A phenylalanine ends the chain of this bacterial acylphosphatase, offering a binder a large aromatic side chain to surround. The binder here was a 117-residue nanobody. All structures and binding outcomes described below came from computational prediction, and none was measured.

Target sequence: MMKKISIQVFGRVQGVGFRYFVQEQAVRLGINGEVRNESDGTVLIHAQASADAMVKFISLVEKGPSFSRVSHLVKQDLQNDIEYTDFQITF

Starting nanobody: QVQLQESGGGLVEAGGSLRLSCLGSGLTSLLQPRGWFRQAPGKEREFVASIGLRSGRTNYADSVKGRFTISRDNAKNTVYLQMSSLKPEDTAVYYCAGAHLYDNNVWGQGTQVTVSS

Folding the sequences together gives this model.
């Protein structure tokens, strides 16, 4: 029922408001988790949501905000004991 | 434009305390969260602590939990790092940071903290 995944976003995705875009979409869809810039130039998302909300969220992440260019995503099941209760931009 | 300026670094003996300040200028409402990183010679810059400006939620690296406290003063547009029970391993240049709403992170210039034994 509830899914928890890691999404690594590749492309021109830093410095284009990507983290804010992701946070806005997550709040609208009721998704908890976090998003941050990574030193390798990617954006890393941890998302916790129902399967249906997750499908919608991934679609929006693939589109990204204006002036971004998402080349591809790498998604993995996330096996941690963290229970996310909101969606935050982190470091 | 947004700028961050650290102050409060210095030389302190092991077991001592030091308070770092990060003054923001310009449109600092665009920075959320605010935080501290540090970089020791020959090492990568590492996360120390962060604070959410609206939520007040704090996060700490495991290596500093229980010894360091991050806080903020809205009236002064300043974020603080209270460091206690300092160890030689805490020696580093400390940088304050802000996650910019529309751009890459904003960094201060750094302030040196040296902990002697």
């Amino acid at each position: 029922m509830m899914k928890k995944i890691s999404i690594q976003v590749f492309g021109r995705v830093q410095g284009v408001g990507f983290r804010y875009f992701v946070q806005e979409q997550a709040v609208r869809l009721g998704i908890n988790g976090e998003v941050r810039n990574e030193s390798d130039g990617t954006v890393l998302i941890h998302a916790q949501a129902s399967a249906d909300a997750m499908v919608k969220f991934i679609s929006l992440v693939e589109k990204g905000p204006s002036f971004s260019r998402v080349s591809h995503l790498v998604k993995q099941d996330l096996q941690n004991d963290i229970e996310y209760t909101d969606f935050q931009i982190t470091f | 434009q947004v700028q961050l300026q650290e102050s409060g670094g210095g030389l302190v003996e092991a077991g001592g305390s030091l308070r770092l300040s990060c003054l923001g200028s310009g449109l600092t409402s665009l920075l959320q969260p605010r935080g501290w990183f540090r970089q020791a010679p020959g090492k990568e810059r590492e996360f120390v602590a962060s604070i959410g400006l609206r939520s007040g939620r704090t996060n700490y690296a495991d290596s500093v939990k229980g010894r360091f406290t991050i806080s903020r003063d809205n009236a002064k547009n300043t974020v603080y790092l209270q460091m206690s029970s300092l160890k030689p391993e805490d020696t580093a240049v400390y940088y304050c940071a802000g996650a910019h709403l529309y751009d890459n992170n904003v960094w201060g210039q750094g302030t040196q903290v040296t902990v002697s034994s």

Residues are numbered sequentially along each chain, without an antibody scheme, and belong to the nanobody unless marked as the target's.

Initially, P33, F37, F47, S50, A97 and A99 surrounded that phenylalanine, target F91. In CDR3, the third binding loop, residues 101 to 105 met target G15, G17, R19 and Y20. This design was the first lead.

## Round 1: positions 34, 98 and 101

Per the model, binding fell sharply after changing R to F at position 34, G to D at 98 and L to F at 101. R34 and G98 had grazed target F91, while L101 had rested against target Y20. The variant could not be placed reliably. A charge beside the nonpolar ring may have been costly, though no change was isolated.

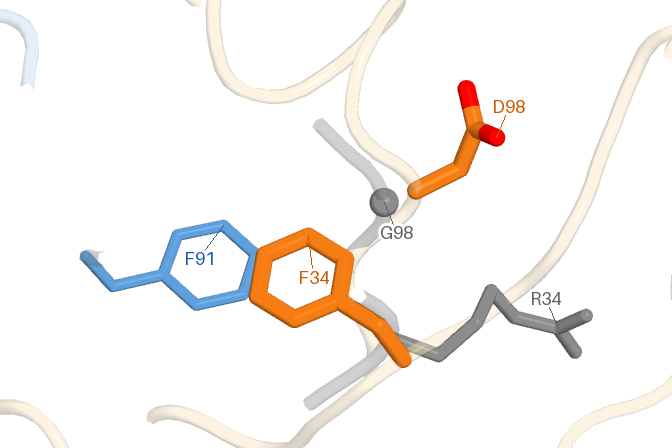
R to F at 34 and G to D at 98 are overlaid on the earlier pose near target F91, with old side chains gray, new ones orange and target residues blue. Only one of the repeated predictions is pictured each time, with dashes for its possible hydrogen bonds; the text counts only contacts that most of the models share.

## Round 2: positions 33, 101 and 105

With P to A at position 33, L to I at 101 and N to D at 105, predicted affinity was higher than the current lead's, and all three were kept. N105's hydrogen bond to target R19 became a salt bridge from D105, which also contacted target F91. Pairing opposite charges plausibly helped, but cannot take sole credit.

Residue 33 shifted from target I89 to T90 while staying against F91, and I101 reached both target Y20 and I89. Q32 gained hydrogen bonds to target Q23 and the I89 backbone, while Y102 lost its backbone bond to target G17.

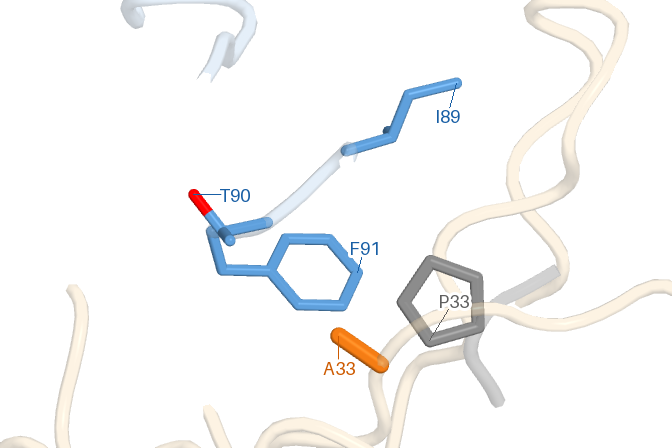
P to A at 33 is shown with target I89, T90 and F91.

## Round 3: position 97

Changing A to G at position 97 was expected to hold the target more tightly, and was carried forward. Removing the methyl group left only a glancing contact with target F91, perhaps letting that residue settle better. S50 gained a hydrogen bond to its backbone, and N104 now lay against target G15 and bonded to target N37. The gain came despite Q32 losing its hydrogen bonds.

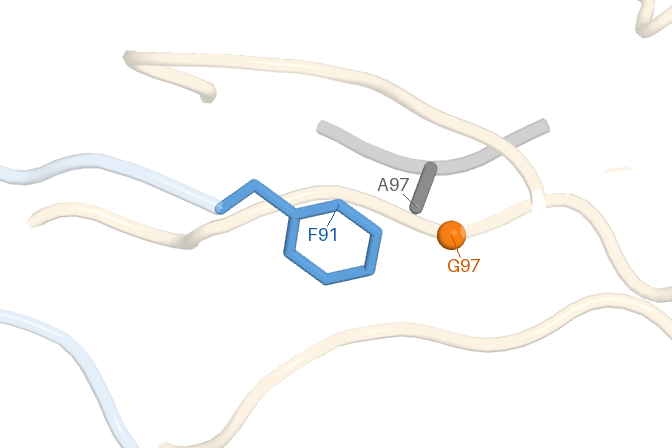
A to G at 97 is shown beside target F91.

## Round 4: positions 33, 103 and 104

Affinity with A to V at position 33, D to M at 103 and N to V at 104 was estimated to be far below the current lead's. No dependable complex emerged. Valine could not reproduce N104's side-chain hydrogen bonding, and at 33 its branching may have crowded target T90 and F91.

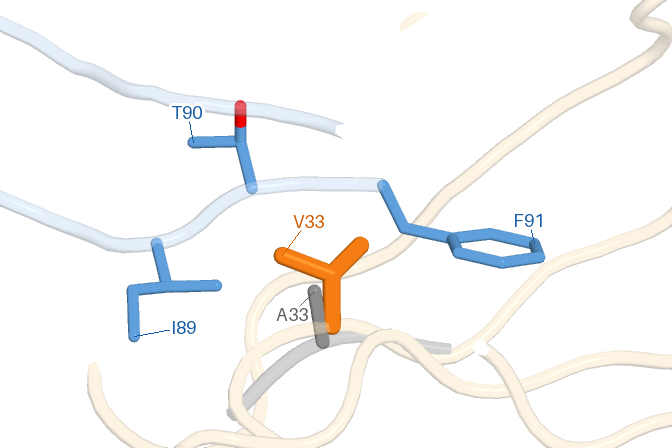
A to V at 33 is overlaid on the earlier pose with target I89, T90 and F91.

## Round 5: position 32

The computed verdict on Q to I at position 32 was greatly reduced binding. Both side chains lay against target I89, but A33 lost contact with target T90 and F91, and S50 lost its hydrogen bond. Isoleucine branches close to the backbone and may have displaced this stretch of CDR1, despite suiting a hydrophobic neighbor in principle.

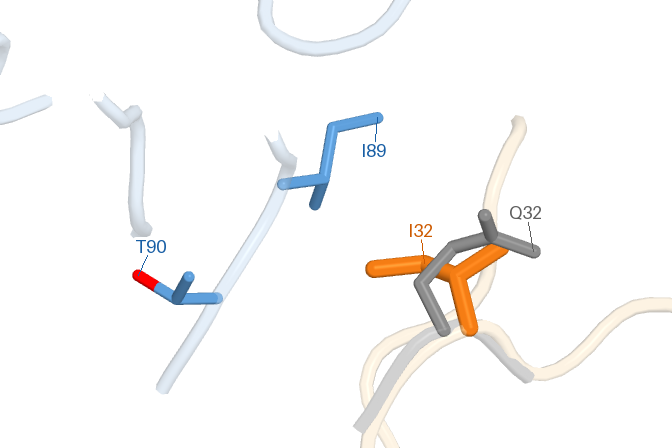
Q to I at 32 is shown with target I89 and T90.

## Round 6: positions 50, 57 and 102

Modelled binding dropped steeply after S to I at position 50, R to S at 57 and Y to I at 102. The nanobody's placement became uncertain. The changes removed the hydroxyl bonded to target F91, the charge paired with target E34 and the ring against target Y20, any of which could have mattered.

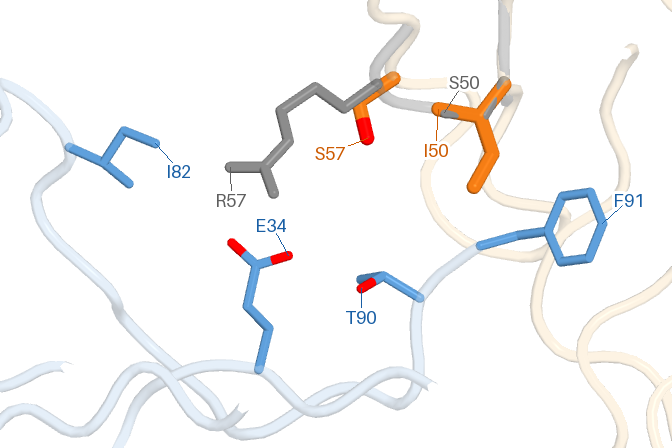
S to I at 50 and R to S at 57 are overlaid on the earlier pose with target E34, I82, T90 and F91.

## Round 7: positions 34, 55 and 101

The variant with R to M at position 34, S to D at 55 and I to T at 101 had higher predicted affinity and became the current lead. In CDR2, serine had only brushed target Q88, whereas aspartate, a good acceptor for an amide, formed a hydrogen bond. T101 stayed against target Y20, and M34 remained marginal to target F91. Q32 recovered its bonds to target Q23 and I89. The added polar contacts may explain the gain, without singling out one change.

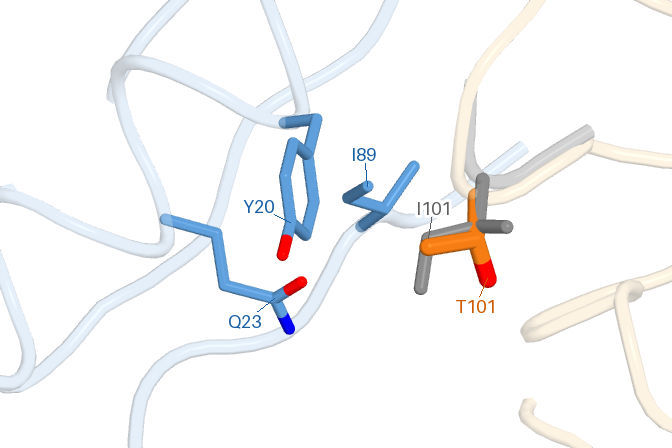
I to T at 101 is shown with target Y20, Q23 and I89.

## Round 8: position 34

Changing M to F at position 34 was expected to weaken the hold on the target. Either residue only skimmed target F91, although N104 lost its contact with target G15. The local contacts did not explain the decline.

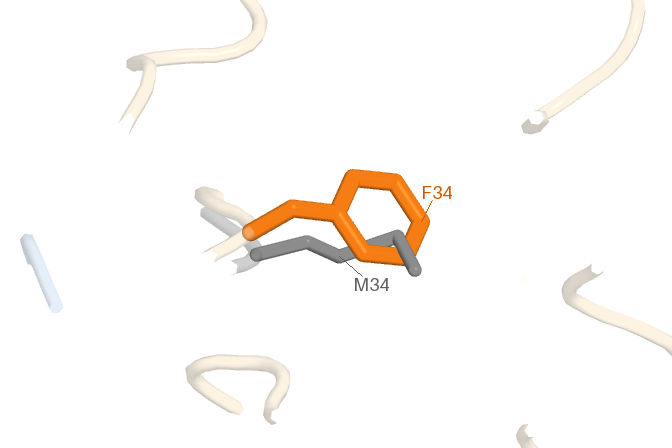
M to F at 34 is shown with no target residue close enough to draw.

## Round 9: positions 97, 104 and 105

With G to F at position 97, N to D at 104 and D to Q at 105, estimated affinity was much lower than the current lead's. The nanobody docked differently: F97 and Q105 met target V74, and D104 formed a salt bridge with target K75. These contacts apparently could not replace the arrangement around target R19 and F91.

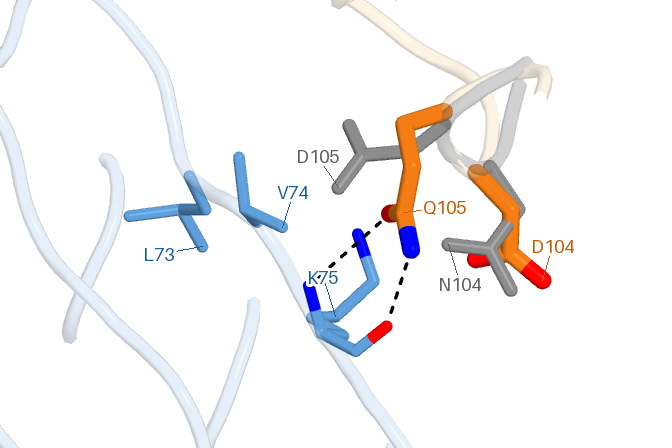
D to Q at 105 and N to D at 104 appear near target L73, V74 and K75, with the old binder overlaid on the new pose.

## Round 10: positions 35, 98 and 104

The prediction for G to K at position 35, G to R at 98 and N to D at 104 was much poorer binding. No trustworthy arrangement was found. Both glycines had bordered target F91, where long, charged side chains probably lacked room.

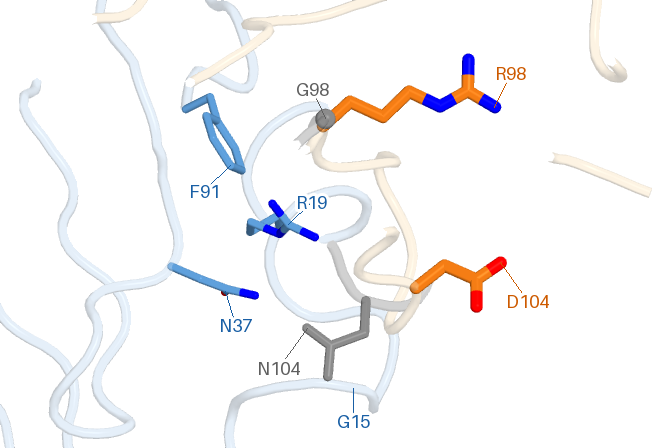
N to D at 104 and G to R at 98 are overlaid on the earlier pose with target G15, R19, N37 and F91.

## Round 11: positions 32, 97 and 104

Per the model, binding moved far downward after Q to V at position 32, G to Y at 97 and N to S at 104. The complex was unresolved. Valine lacked an amide for target Q23, tyrosine may have obstructed target F91, and serine may have fallen short of target N37.

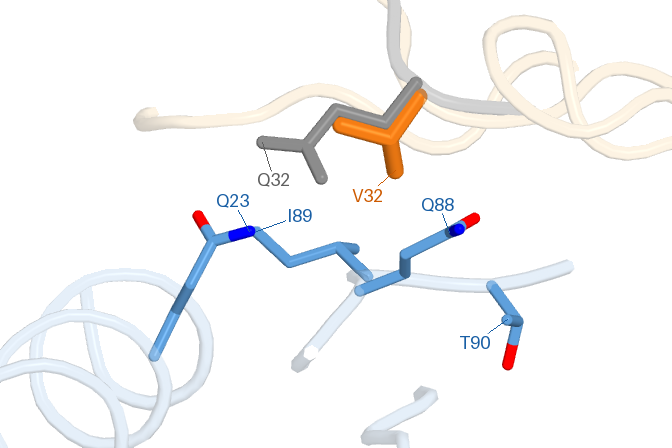
Q to V at 32 is overlaid on the earlier pose with target Q23, Q88, I89 and T90.

## Round 12: positions 100, 101 and 104

With H to Y at position 100, T to I at 101 and N to D at 104, computed affinity was far below the current lead's. Previously peripheral, residue 100 now bonded through its backbone to target R19. I101 still met target Y20, and residue 104 traded target N37 for a bond to the G15 backbone. Q32 lost its hydrogen bonds, suggesting that the disturbance spread to CDR1.

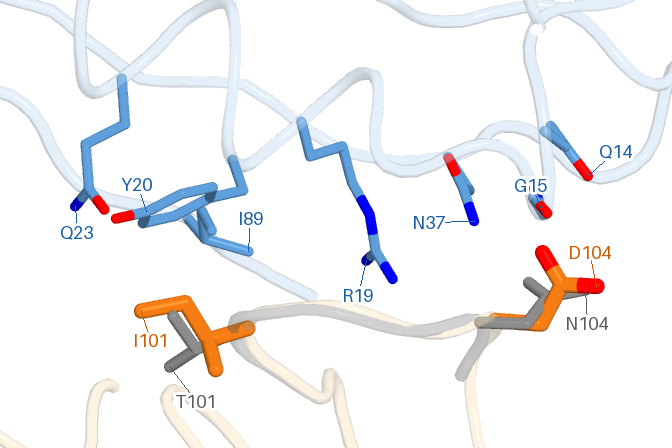
N to D at 104 and T to I at 101 appear with target residues including G15, Y20 and N37.

## Round 13: positions 98, 104 and 105

Changing G to I at position 98, N to H at 104 and D to S at 105 was expected to loosen binding greatly. No convincing fit remained. Serine could not keep the salt bridge to target R19, and added bulk near target F91 and G15 may have compounded that loss.

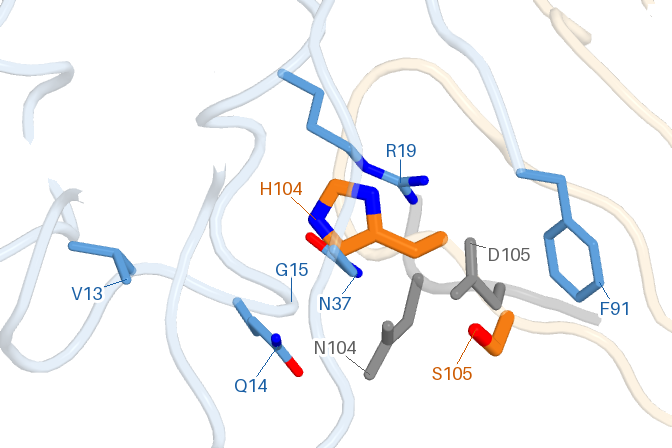
D to S at 105 and N to H at 104 are overlaid on the earlier pose near target G15, R19, N37 and F91.

## Round 14: positions 50, 97 and 102

Affinity after S to G at position 50, G to L at 97 and Y to R at 102 was estimated to be much lower. G50 lost serine's hydrogen bond to target F91, but L97, F47 and N59 all engaged that residue. Meanwhile R102 scarcely reached target Y20, and neighboring CDR3 residues lost contacts with target Y20, R19 and G15. Extra contact around the terminal ring apparently did not compensate.

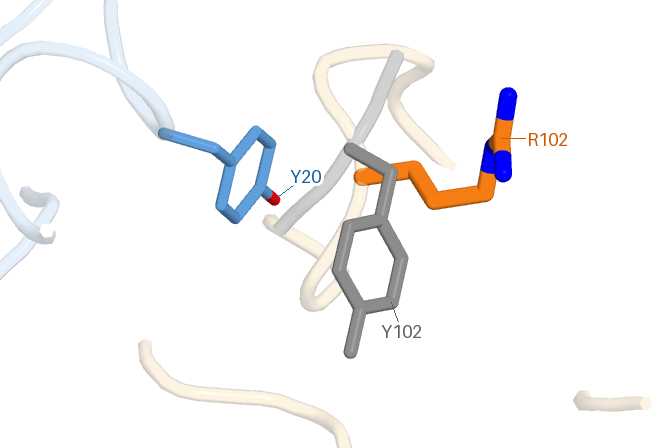
Y to R at 102 is shown beside target Y20.

## Round 15: positions 57, 97 and 99

The modelled verdict on R to W at position 57, G to F at 97 and A to Q at 99 was sharply reduced binding. Docking was inconclusive. Tryptophan could not form the salt bridge to target E34, and the other replacements probably crowded target F91.

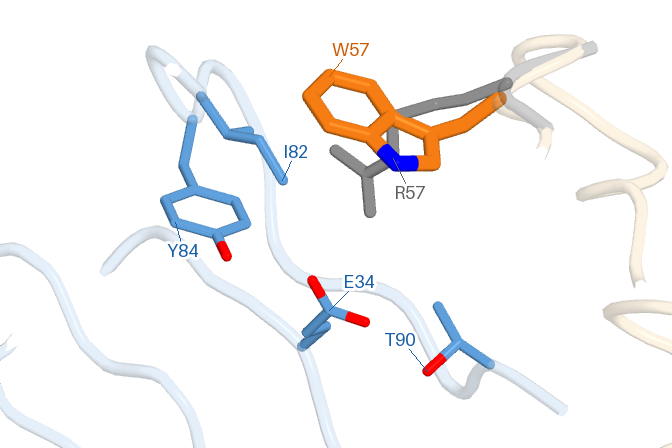
R to W at 57 is overlaid on the earlier pose with target E34, I82, Y84 and T90.

## Round 16: positions 57, 99 and 101

Predicted binding fell heavily after R to N at position 57, A to G at 99 and T to Y at 101. No reliable structure resulted. Possible causes included losing the charge facing target E34, losing the methyl against target F91, and adding bulk beside target Y20.

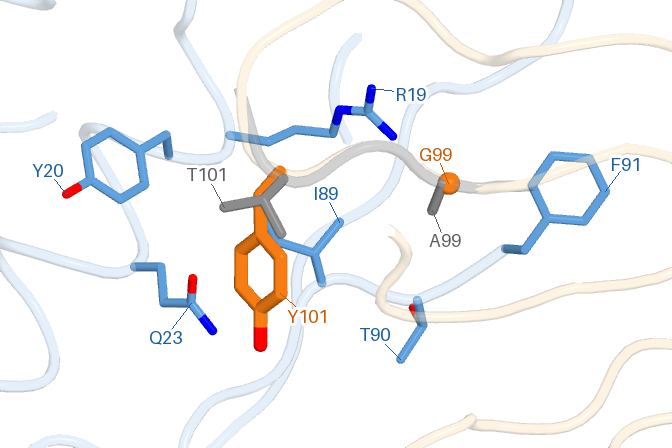
T to Y at 101 and A to G at 99 are overlaid on the earlier pose near target Y20, I89 and F91.

## Round 17: position 35

With G to Y at position 35, computed affinity was far lower than the current lead's. Glycine had made only slight contact with target F91, yet the variant could not be positioned with confidence. The absence of a side chain probably left space that the target's ring needed.

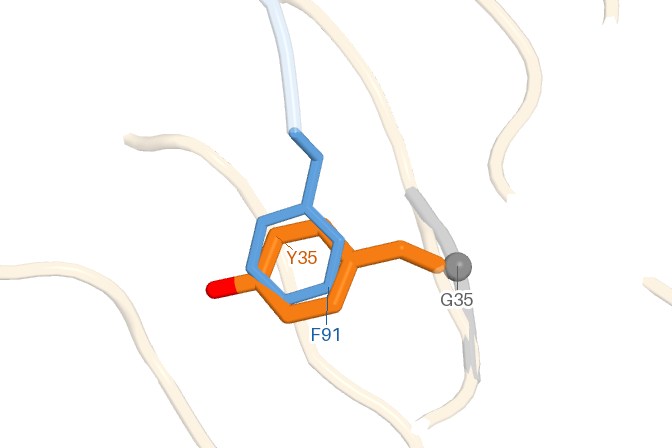
G to Y at 35 is overlaid on the earlier pose beside target F91.

## The resulting design

The best design came from round 7, with a confidently modelled interface and predicted binding far better than the starting nanobody's. It carried A33, M34, D55, G97, T101 and D105.

Final nanobody: QVQLQESGGGLVEAGGSLRLSCLGSGLTSLLQAMGWFRQAPGKEREFVASIGLRDGRTNYADSVKGRFTISRDNAKNTVYLQMSSLKPEDTAVYYCGGAHTYDNDVWGQGTQVTVSS

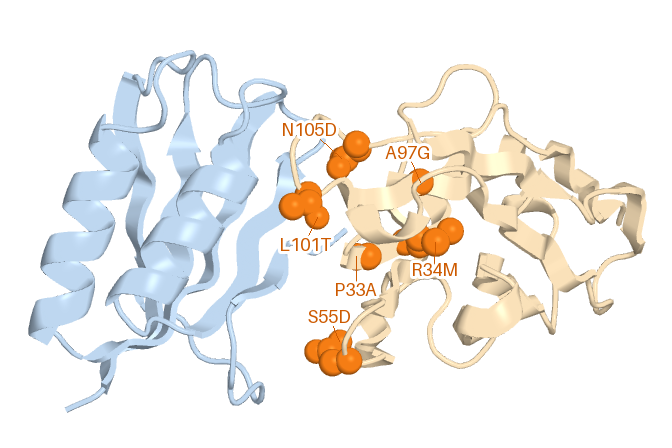
The final complex shows the target in pale blue and the nanobody in pale orange, with side chains that differ from the start as orange spheres.

## What this target wants

The predictions favored a roomy pocket for target F91: small residues at 33 and 99, glycines at 35, 97 and 98, aromatic framework walls from F37 and W107, and S50 bonding to the target backbone. Around it, they favored complementary charges, with D105 facing target R19 and R57 facing target E34. Polar Q32, D55 and N104 supplied hydrogen bonds to target Q23, Q88 and N37, while compact T101 and aromatic Y102 covered target Y20.

Single changes gave the firmest guidance: prefer glycine to alanine at 97, and avoid isoleucine at 32, phenylalanine at 34 and tyrosine at 35. Less directly, the combined changes argued against filling the pocket with bulky or charged side chains, removing either salt bridge, or replacing N104.